The target is a response regulatory domain-containing protein from Bacteroidota, and the sequence shown may be one domain of it. The site considered here spans helices, strands and loops, mixing aromatic and aliphatic side chains with charged ones.

Target: MTKLFKFFLAICLIKKKIEMNIINNKLDKIDKTILIVDDNPDYLKEMEEVVGSFGFKTIIANGQKKAEEILEHTKPDLAIYDLVMEKDDSGFILSYRTKKKYPNLPIIMISAVTSKRGMTFSLDTKLEKQWIKADVFLPKGIRYDQLHREIEKLLKM

Starting nanobody (VHH): QVQLVESGGGLVQAGGSLRLSCAASGITSSINNMGWYRQAPGKERELVAGIILIDGDLYYADSVKGRFTISRDNAKNTVYLQMNSLKPEDTAVYYCAAIGLSRDFLRYWGQGTQVTVSS

Here is the predicted structure of the unmutated complex.
């Protein structure tokens, strides 16, 4: 009787500790902020809703200029940039300048220029690594569960 | 399209100098980054020097720091590689490369120019 009671009590304490760890993990996700930059307002709203549904706080910017203003006073935990915004090179310039200010800030570049042309958006060549500062390139058609995993990977969650 | 034409290669004695040029022509408004690669026989192609045209930031491989200088002529869309204190191990085909920053993420290569450094 006493041994059996102590056993059930230990199981309850272990179960309570597991539940507390789950709550703490969810709070850690909520405390991460994702900067999302795109000049398309419909896409920007969709991405805000999707990334928010992952449990992250979001900051949105409708272009390179607004994003640079935000970065003067705010360091997000991760950034998601559209490649083409005000200019065809806006995403590259923004990524380059972001890394000069915050060398360790993870950057996801999203582009419509993807598998249609047989191009790979891998940063596995020396040329891309020296000249292009985005950590990951993703197609705009990526599944949102895959986007979620890429964000968590870069945030080391 | 973008075309890259290298020039200035040749034979030089160890300790000598050469200046390579890379002229870009065609639709060059899409080029934001240019650099030089080299490939010796039986070896992999390596990045030697690069320039980010928008900010002017420079890159050099450790093996060439202090000996090679990359520069540009903004008016001519031309990039130069000044190679000083040349060594036999600098012997390679040197390639100009450029990256386009349009909706098409494109990389362009020149035909290459031979550099031979005699001991």
């Amino acid at each position: 009787m006493t041994k059996l009671f102590k056993f059930f009590l230990a199981i309850c304490l272990i179960k309570k500790k597991i539940e507390m760890n789950i709550i703490n993990n969810k709070l850690d996700k909520i405390d991460k902020t994702i900067l999302i930059v795109d000049d398309n307002p419909d896409y920007l709203k969709e991405m805000e809703e999707v990334v928010g549904s992952f449990g992250f706080k979001t900051i949105i910017a409708n272009g390179q200029k607004k994003a640079e203003e935000i970065l003067e006073h705010t360091k997000p935990d991760l950034a998601i940039y559209d490649l083409v915004m005000e200019k065809d090179d806006s995403g590259f310039i923004l990524s380059y300048r972001t890394k000069k200010k915050y060398p360790n800030l993870p950057i996801i570049m999203i582009s419509a220029v993807t598998s249609k042309r047989g191009m790979t958006f891998s940063l596995d060549t020396k040329l891309e690594k020296q000249w292009i500062k985005a950590d990951v390139f993703l197609p705009k058609g990526i599944r949102y569960d895959q986007l979620h995993r890429e964000i968590e990977k870069l945030l080391k969650m | 399209q973008v075309q890259l034409v290298e020039s200035g290669g040749g034979l030089v004695q160890a300790g000598g100098s050469l200046r390579l040029s890379c002229a870009a022509s065609g639709i060059t408004s899409s080029i934001n980054n240019m650099g030089w690669y080299r490939q010796a026989p039986g070896k992999e192609r390596e990045l030697v020097a690069g320039i980010i045209l928008i900010d002017g930031d420079l890159y050099y491989a450790d093996s060439v720091k202090g000996r090679f200088t990359i520069s540009r002529d903004n008016a001519k869309n031309t990039v130069y590689l000044q190679m000083n204190s040349l060594k036999p191990e600098d012997t390679a085909v040197y390639y100009c490369a450029a990256i386009g920053l349009s909706r098409d993420f494109l990389r362009y290569w020149g035909q290459g120019t031979q550099v031979t450094v005699s001991s």

All structures are computed, and every statement about binding rests on a prediction rather than a measurement. Numbering is sequential along each chain, not by an antibody scheme. Mutations are always in the binder, and each mutant is built from and compared with the parent, the best design so far. The starting design has no reliably predicted position on the target.

The CDR3 mutation p.Asp104Gly leaves the modelled interaction about the same. It removes a negative charge and frees the backbone, but neither version docks convincingly, so the starting design remains the parent.

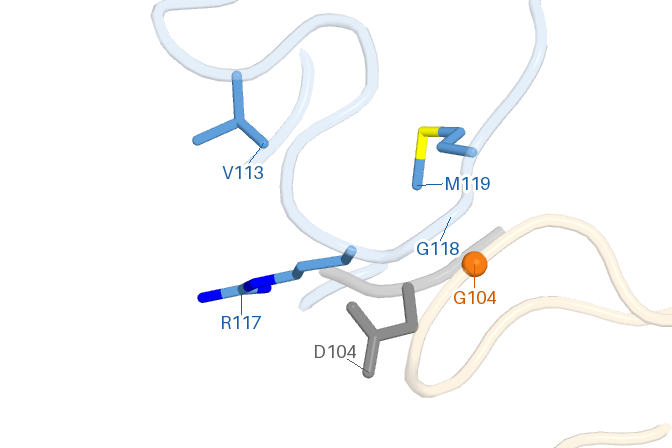
Close-up of p.Asp104Gly near target Val113, Arg117 and Met119, with the old side chain gray, the new one orange and target residues blue. These views use one predicted model apiece and draw its polar contacts as dashes; the text follows the consensus of the predictions, so the two can differ.

With p.Arg107Thr, also in CDR3, the modelled interaction is essentially unchanged. A short polar side chain replaces a long cationic one, the placement stays uncertain, and the mutation is not kept.

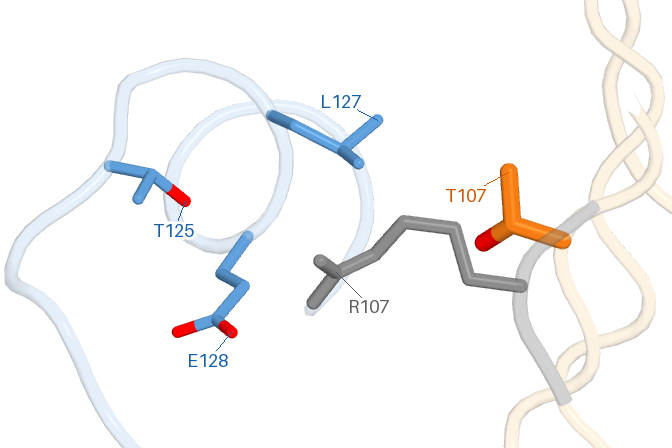
The p.Arg107Thr mutation beside target Thr125, Leu127 and Glu128.

For p.Ile99Trp, the modelled interaction gets weaker. The indole adds considerable bulk to CDR3, but without a dependable pose on either side, contacts cannot explain the loss.

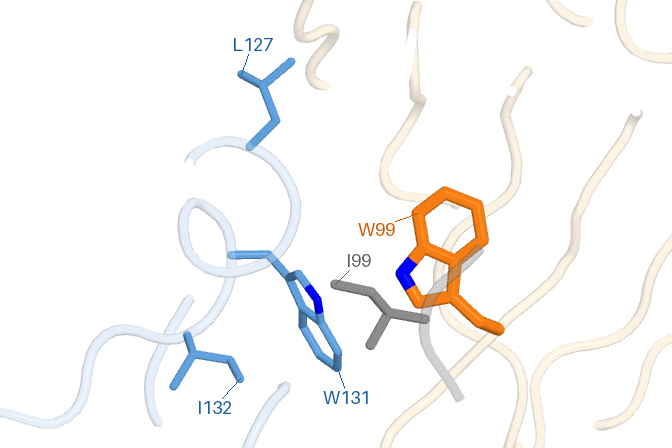
The p.Ile99Trp mutation with target Leu127, Trp131 and Ile132.

The mutant p.Asp55Gln + p.Arg103Val weakens the modelled interaction. It removes one charge from CDR2 and another from CDR3. Docking remains unresolved, and neither mutation can be singled out.

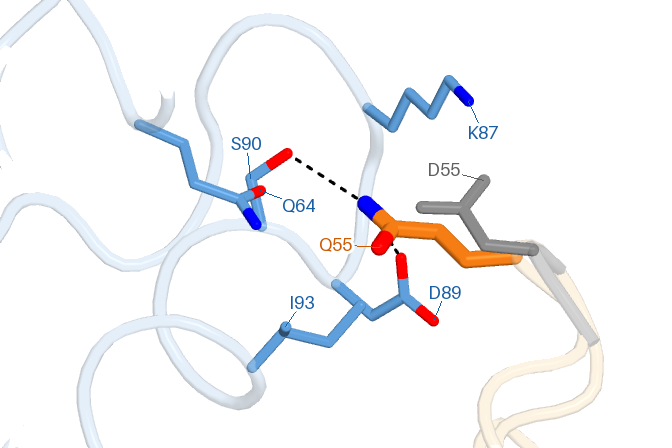
The p.Asp55Gln mutation near target Lys87, Asp89 and Ile93, with the old binder laid onto the new pose.

With p.Ile54Leu + p.Gly100Arg, the modelled interaction gets stronger, and this mutant becomes the parent. A credible pose appears, in which CDR2 Leu54 rests against target Tyr96 and CDR3 Arg100 grazes target Asp88. Leucine may fit the aromatic surface better, or replacing glycine may steady the loop; the two effects are not separated.

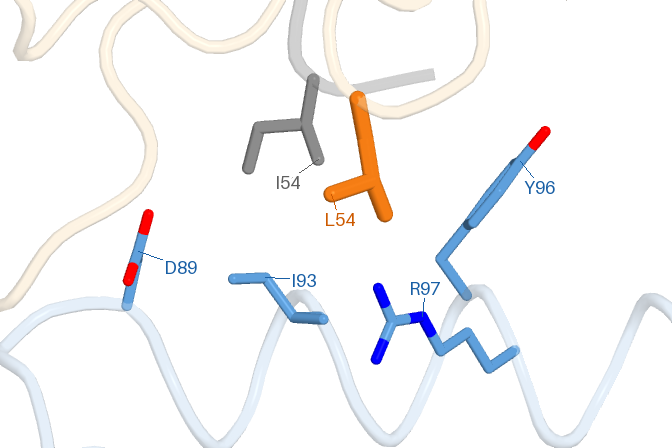
The p.Ile54Leu mutation with target Ile93, Tyr96 and Arg97.

The pair p.Ile52Leu + p.Ile99Leu gives a weaker modelled interaction. In the parent, both isoleucines contact target Trp131, and Ile52 also reaches target Tyr96. The mutant no longer docks reliably. Because hydrophobicity is preserved, side-chain shape probably matters at one or both positions.

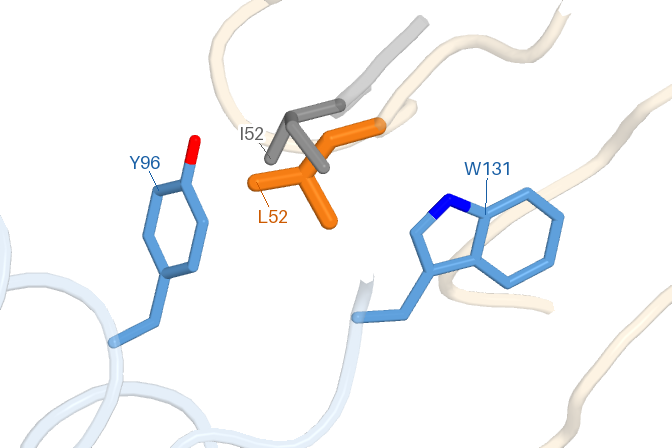
The p.Ile52Leu mutation beside target Tyr96 and Trp131.

Under p.Ile51Tyr + p.Leu101Phe, the modelled interaction becomes much weaker. Binder Ile51 has no lasting target contact in the parent, whereas Leu101 lies against target Phe92 and Ile132. The defined pose is lost, perhaps because the rings crowd the interface or disturb the base of CDR2.

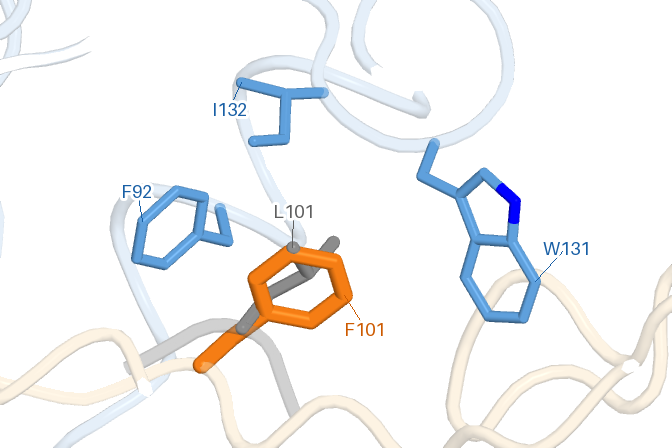
The p.Leu101Phe mutation with target Phe92, Trp131 and Ile132.

The modelled interaction weakens with p.Gly35Ala + p.Ser102Tyr. Gly35, in CDR1, has no stable contact, while Ser102 sits against target Asp88. Both replacements add volume, which may not fit, and the placement becomes uncertain.

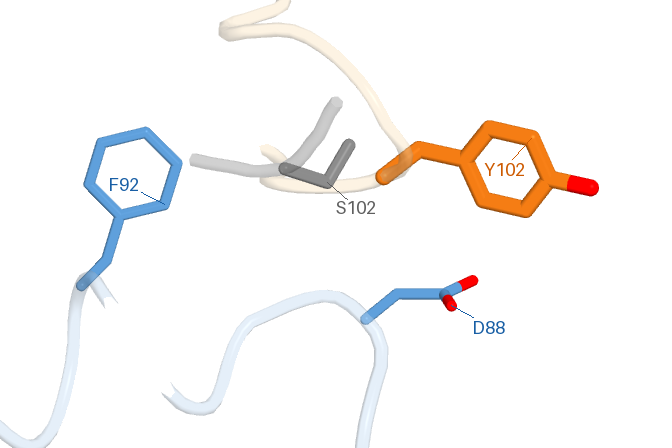
The p.Ser102Tyr mutation near target Asp88 and Phe92.

The conservative pair p.Ile51Val + p.Arg100Lys makes little difference to the modelled interaction and is not kept. Val51 just brushes target Trp131, while Lys100 gives up the arginine's faint contact with target Asp88. That contact therefore seems dispensable.

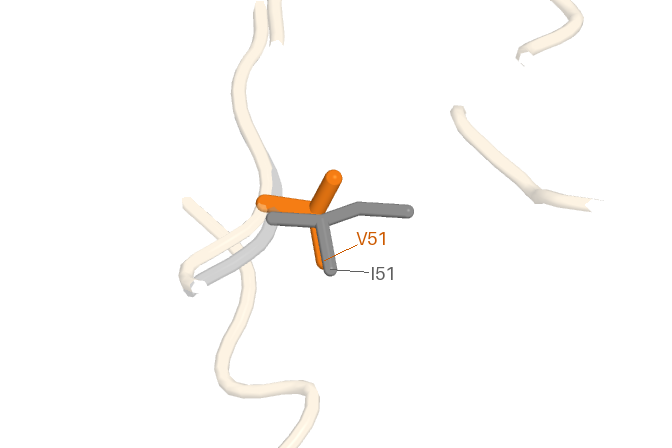
The p.Ile51Val mutation, with no target residue close enough to be drawn.

With p.Arg100Val + p.Leu101Ile, the modelled interaction gets weaker. The parent's contacts with target Asp88, Phe92 and Ile132 give way to an unresolved pose. Two adjacent β-branched residues might distort CDR3, although losing the positive charge could also matter.

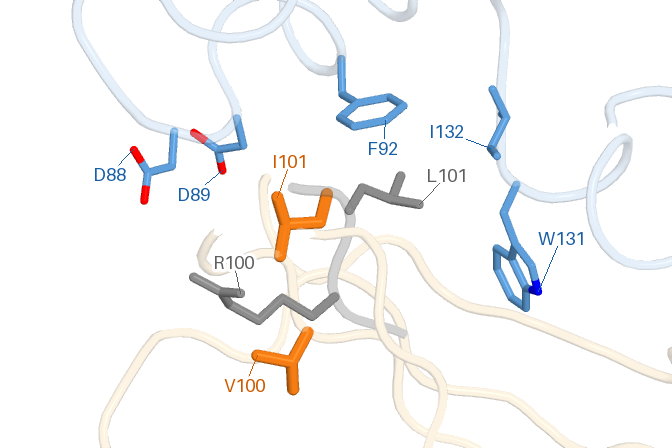
The p.Arg100Val + p.Leu101Ile mutant laid onto the parent's pose, with target Asp88, Phe92 and Ile132.

The single mutation p.Leu101Thr strengthens the modelled interaction and is carried forward. Threonine keeps the contact with target Phe92 but not Ile132, and the pose shifts. Binder Asn32 now meets Phe92, Asn33 hydrogen-bonds to the backbone of target Trp131, and framework Tyr37 trades packing on target Leu127 for a hydrogen bond to Glu128. Binder Arg103 leaves target Val113. The smaller, more polar side chain plausibly lets the nanobody settle into better polar pairings.

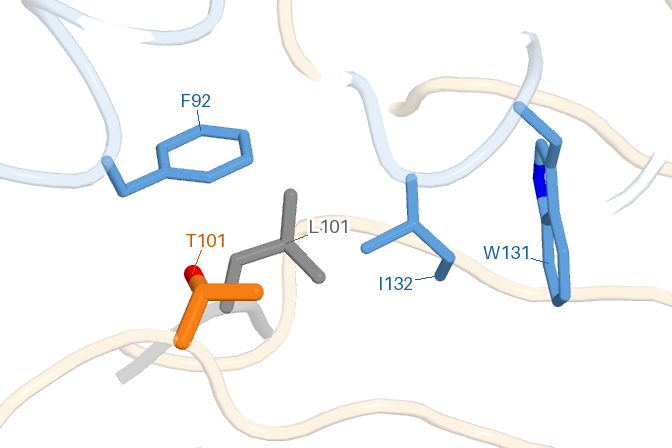
The p.Leu101Thr mutation with target Phe92, Trp131 and Ile132.

For p.Leu54Met + p.Phe105Trp, the modelled interaction is far weaker. In the parent, Leu54 touches target Phe92, and CDR3 Phe105 nestles among target Leu83, Phe92, Phe121, Ile132 and Phe137. The mutant has no trustworthy pose. Tryptophan may be too large for this hydrophobic pocket, though the methionine could contribute.

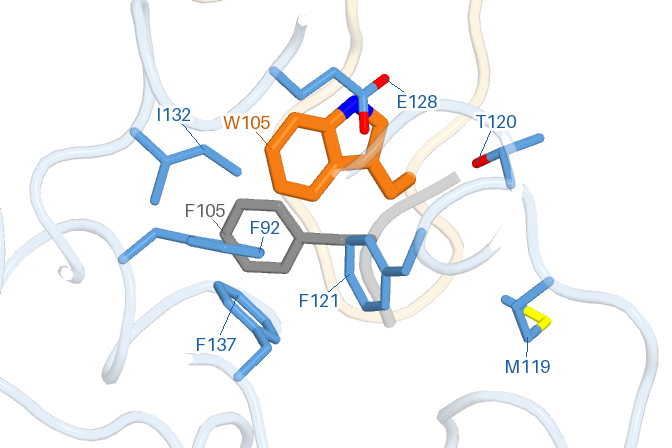
The p.Phe105Trp mutation among target Phe92, Phe121, Ile132 and Phe137.

The mutant p.Met34Trp + p.Arg107Ser sharply weakens the modelled interaction. CDR1 position 34 only skims target Trp131 with either side chain. Arg107, however, lies on target Phe121, hydrogen-bonds to the Ser122 backbone and forms a salt bridge with Glu128; serine keeps none of these. The pose shifts, binder Tyr37 moves its hydrogen bond to the target Leu127 backbone, and the contacts recently gained by Asn32 and Asn33 disappear. Losing arginine is a plausible cause, and its earlier replacement may have been harmless because no pose had formed, but the tryptophan could also disrupt the fold.

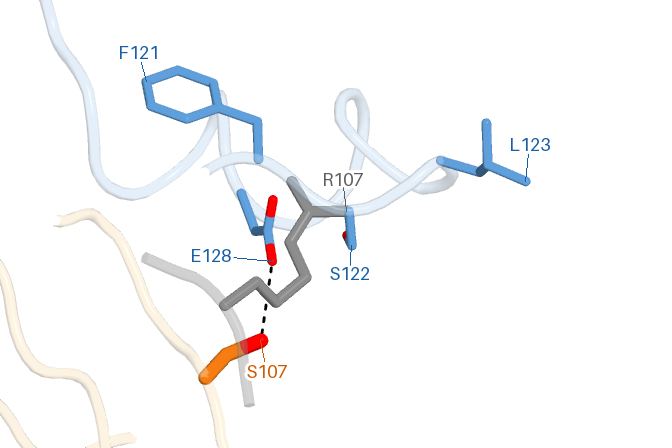
The p.Arg107Ser mutation beside target Phe121, Ser122 and Glu128.

With p.Ile52Val + p.Leu58Thr, both in CDR2, the modelled interaction gets much stronger, giving a new parent. Val52 retains target Tyr96 but releases Trp131 and Lys133, and position 58 has no persistent contact before or after. The gains lie elsewhere: binder Asn32 hydrogen-bonds to target Asp89, while Phe105 contacts target Met119 and forms a backbone-to-backbone hydrogen bond with Thr120. Binder Arg107 loses its bond to target Ser122. A slimmer CDR2 may let the other loops seat better, but neither mutation is tested alone.

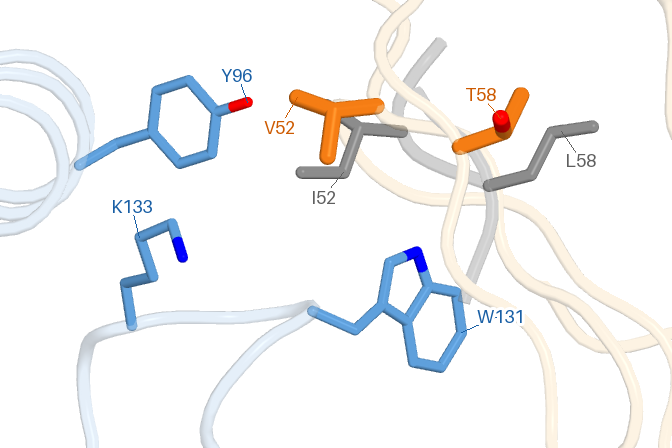
The p.Ile52Val + p.Leu58Thr mutations, with target Tyr96, Trp131 and Lys133.

The combination p.Leu54Tyr + p.Tyr59Pro leaves the modelled interaction much weaker. Position 54 moves from target Phe92 and Ile93 to Tyr96, adding a hydrogen bond to Arg97. Pro59 touches target Leu127 and Trp131 but loses the tyrosine's contact with Gln130 and hydrogen bond to Lys133. Binder Asp57 switches its salt bridge from target Lys100 to Lys133, and binder Asn32 and Ser102 disengage from target Asp89 and Asp88. New contacts through CDR1 apparently fail to compensate, and proline may also strain the strand.

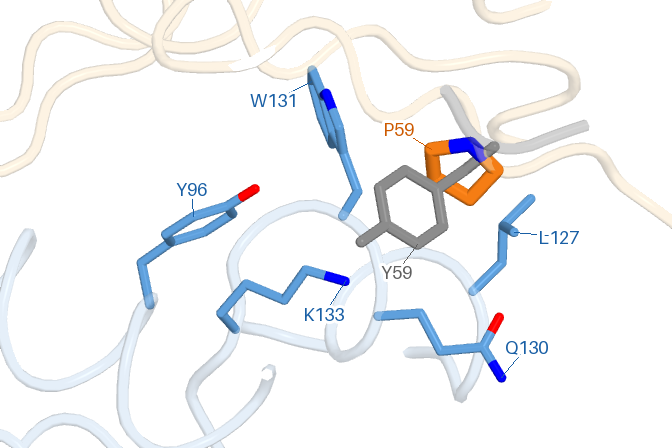
The p.Tyr59Pro mutation with target Gln130, Trp131 and Lys133.

The best design overall carries p.Ile52Val + p.Ile54Leu + p.Leu58Thr + p.Gly100Arg + p.Leu101Thr. Its modelled interaction is far stronger than that of the starting design, and its interface is confidently predicted.

Final nanobody: QVQLVESGGGLVQAGGSLRLSCAASGITSSINNMGWYRQAPGKERELVAGIVLLDGDTYYADSVKGRFTISRDNAKNTVYLQMNSLKPEDTAVYYCAAIRTSRDFLRYWGQGTQVTVSS

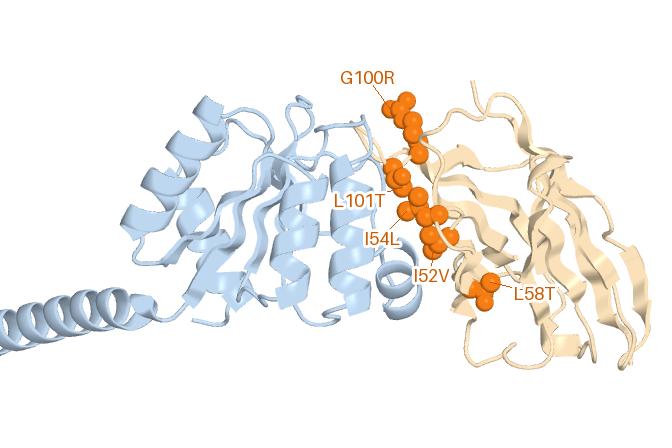
The whole final complex, with the target pale blue, the binder pale orange and side chains that differ from the start as orange spheres.

For this target, the predictions favor a hydrophobic center with a polar rim. Binder Phe105 fills the pocket lined by target Leu83, Phe92, Met119, Phe121, Ile132 and Phe137, while Ile99, Leu47, Tyr37 and Tyr59 surround target Trp131. Modest side chains suit the target's Phe92–Tyr96 face: valine at binder position 52, leucine at 54 and, on the clearest single-mutation evidence, threonine at 101.

At the rim, binder Arg103 and Arg107 pair with target Asp88 and Glu128, and binder Asp55 and Asp57 with target Lys100. Binder Asn32, Asn33, Tyr37 and Tyr59 supply hydrogen bonds. The predictions disfavor larger aromatic residues at binder positions 54, 99, 101, 102 and 105, proline at 59, and loss of Arg107 once the pose is established, although most of these warnings come from paired mutations.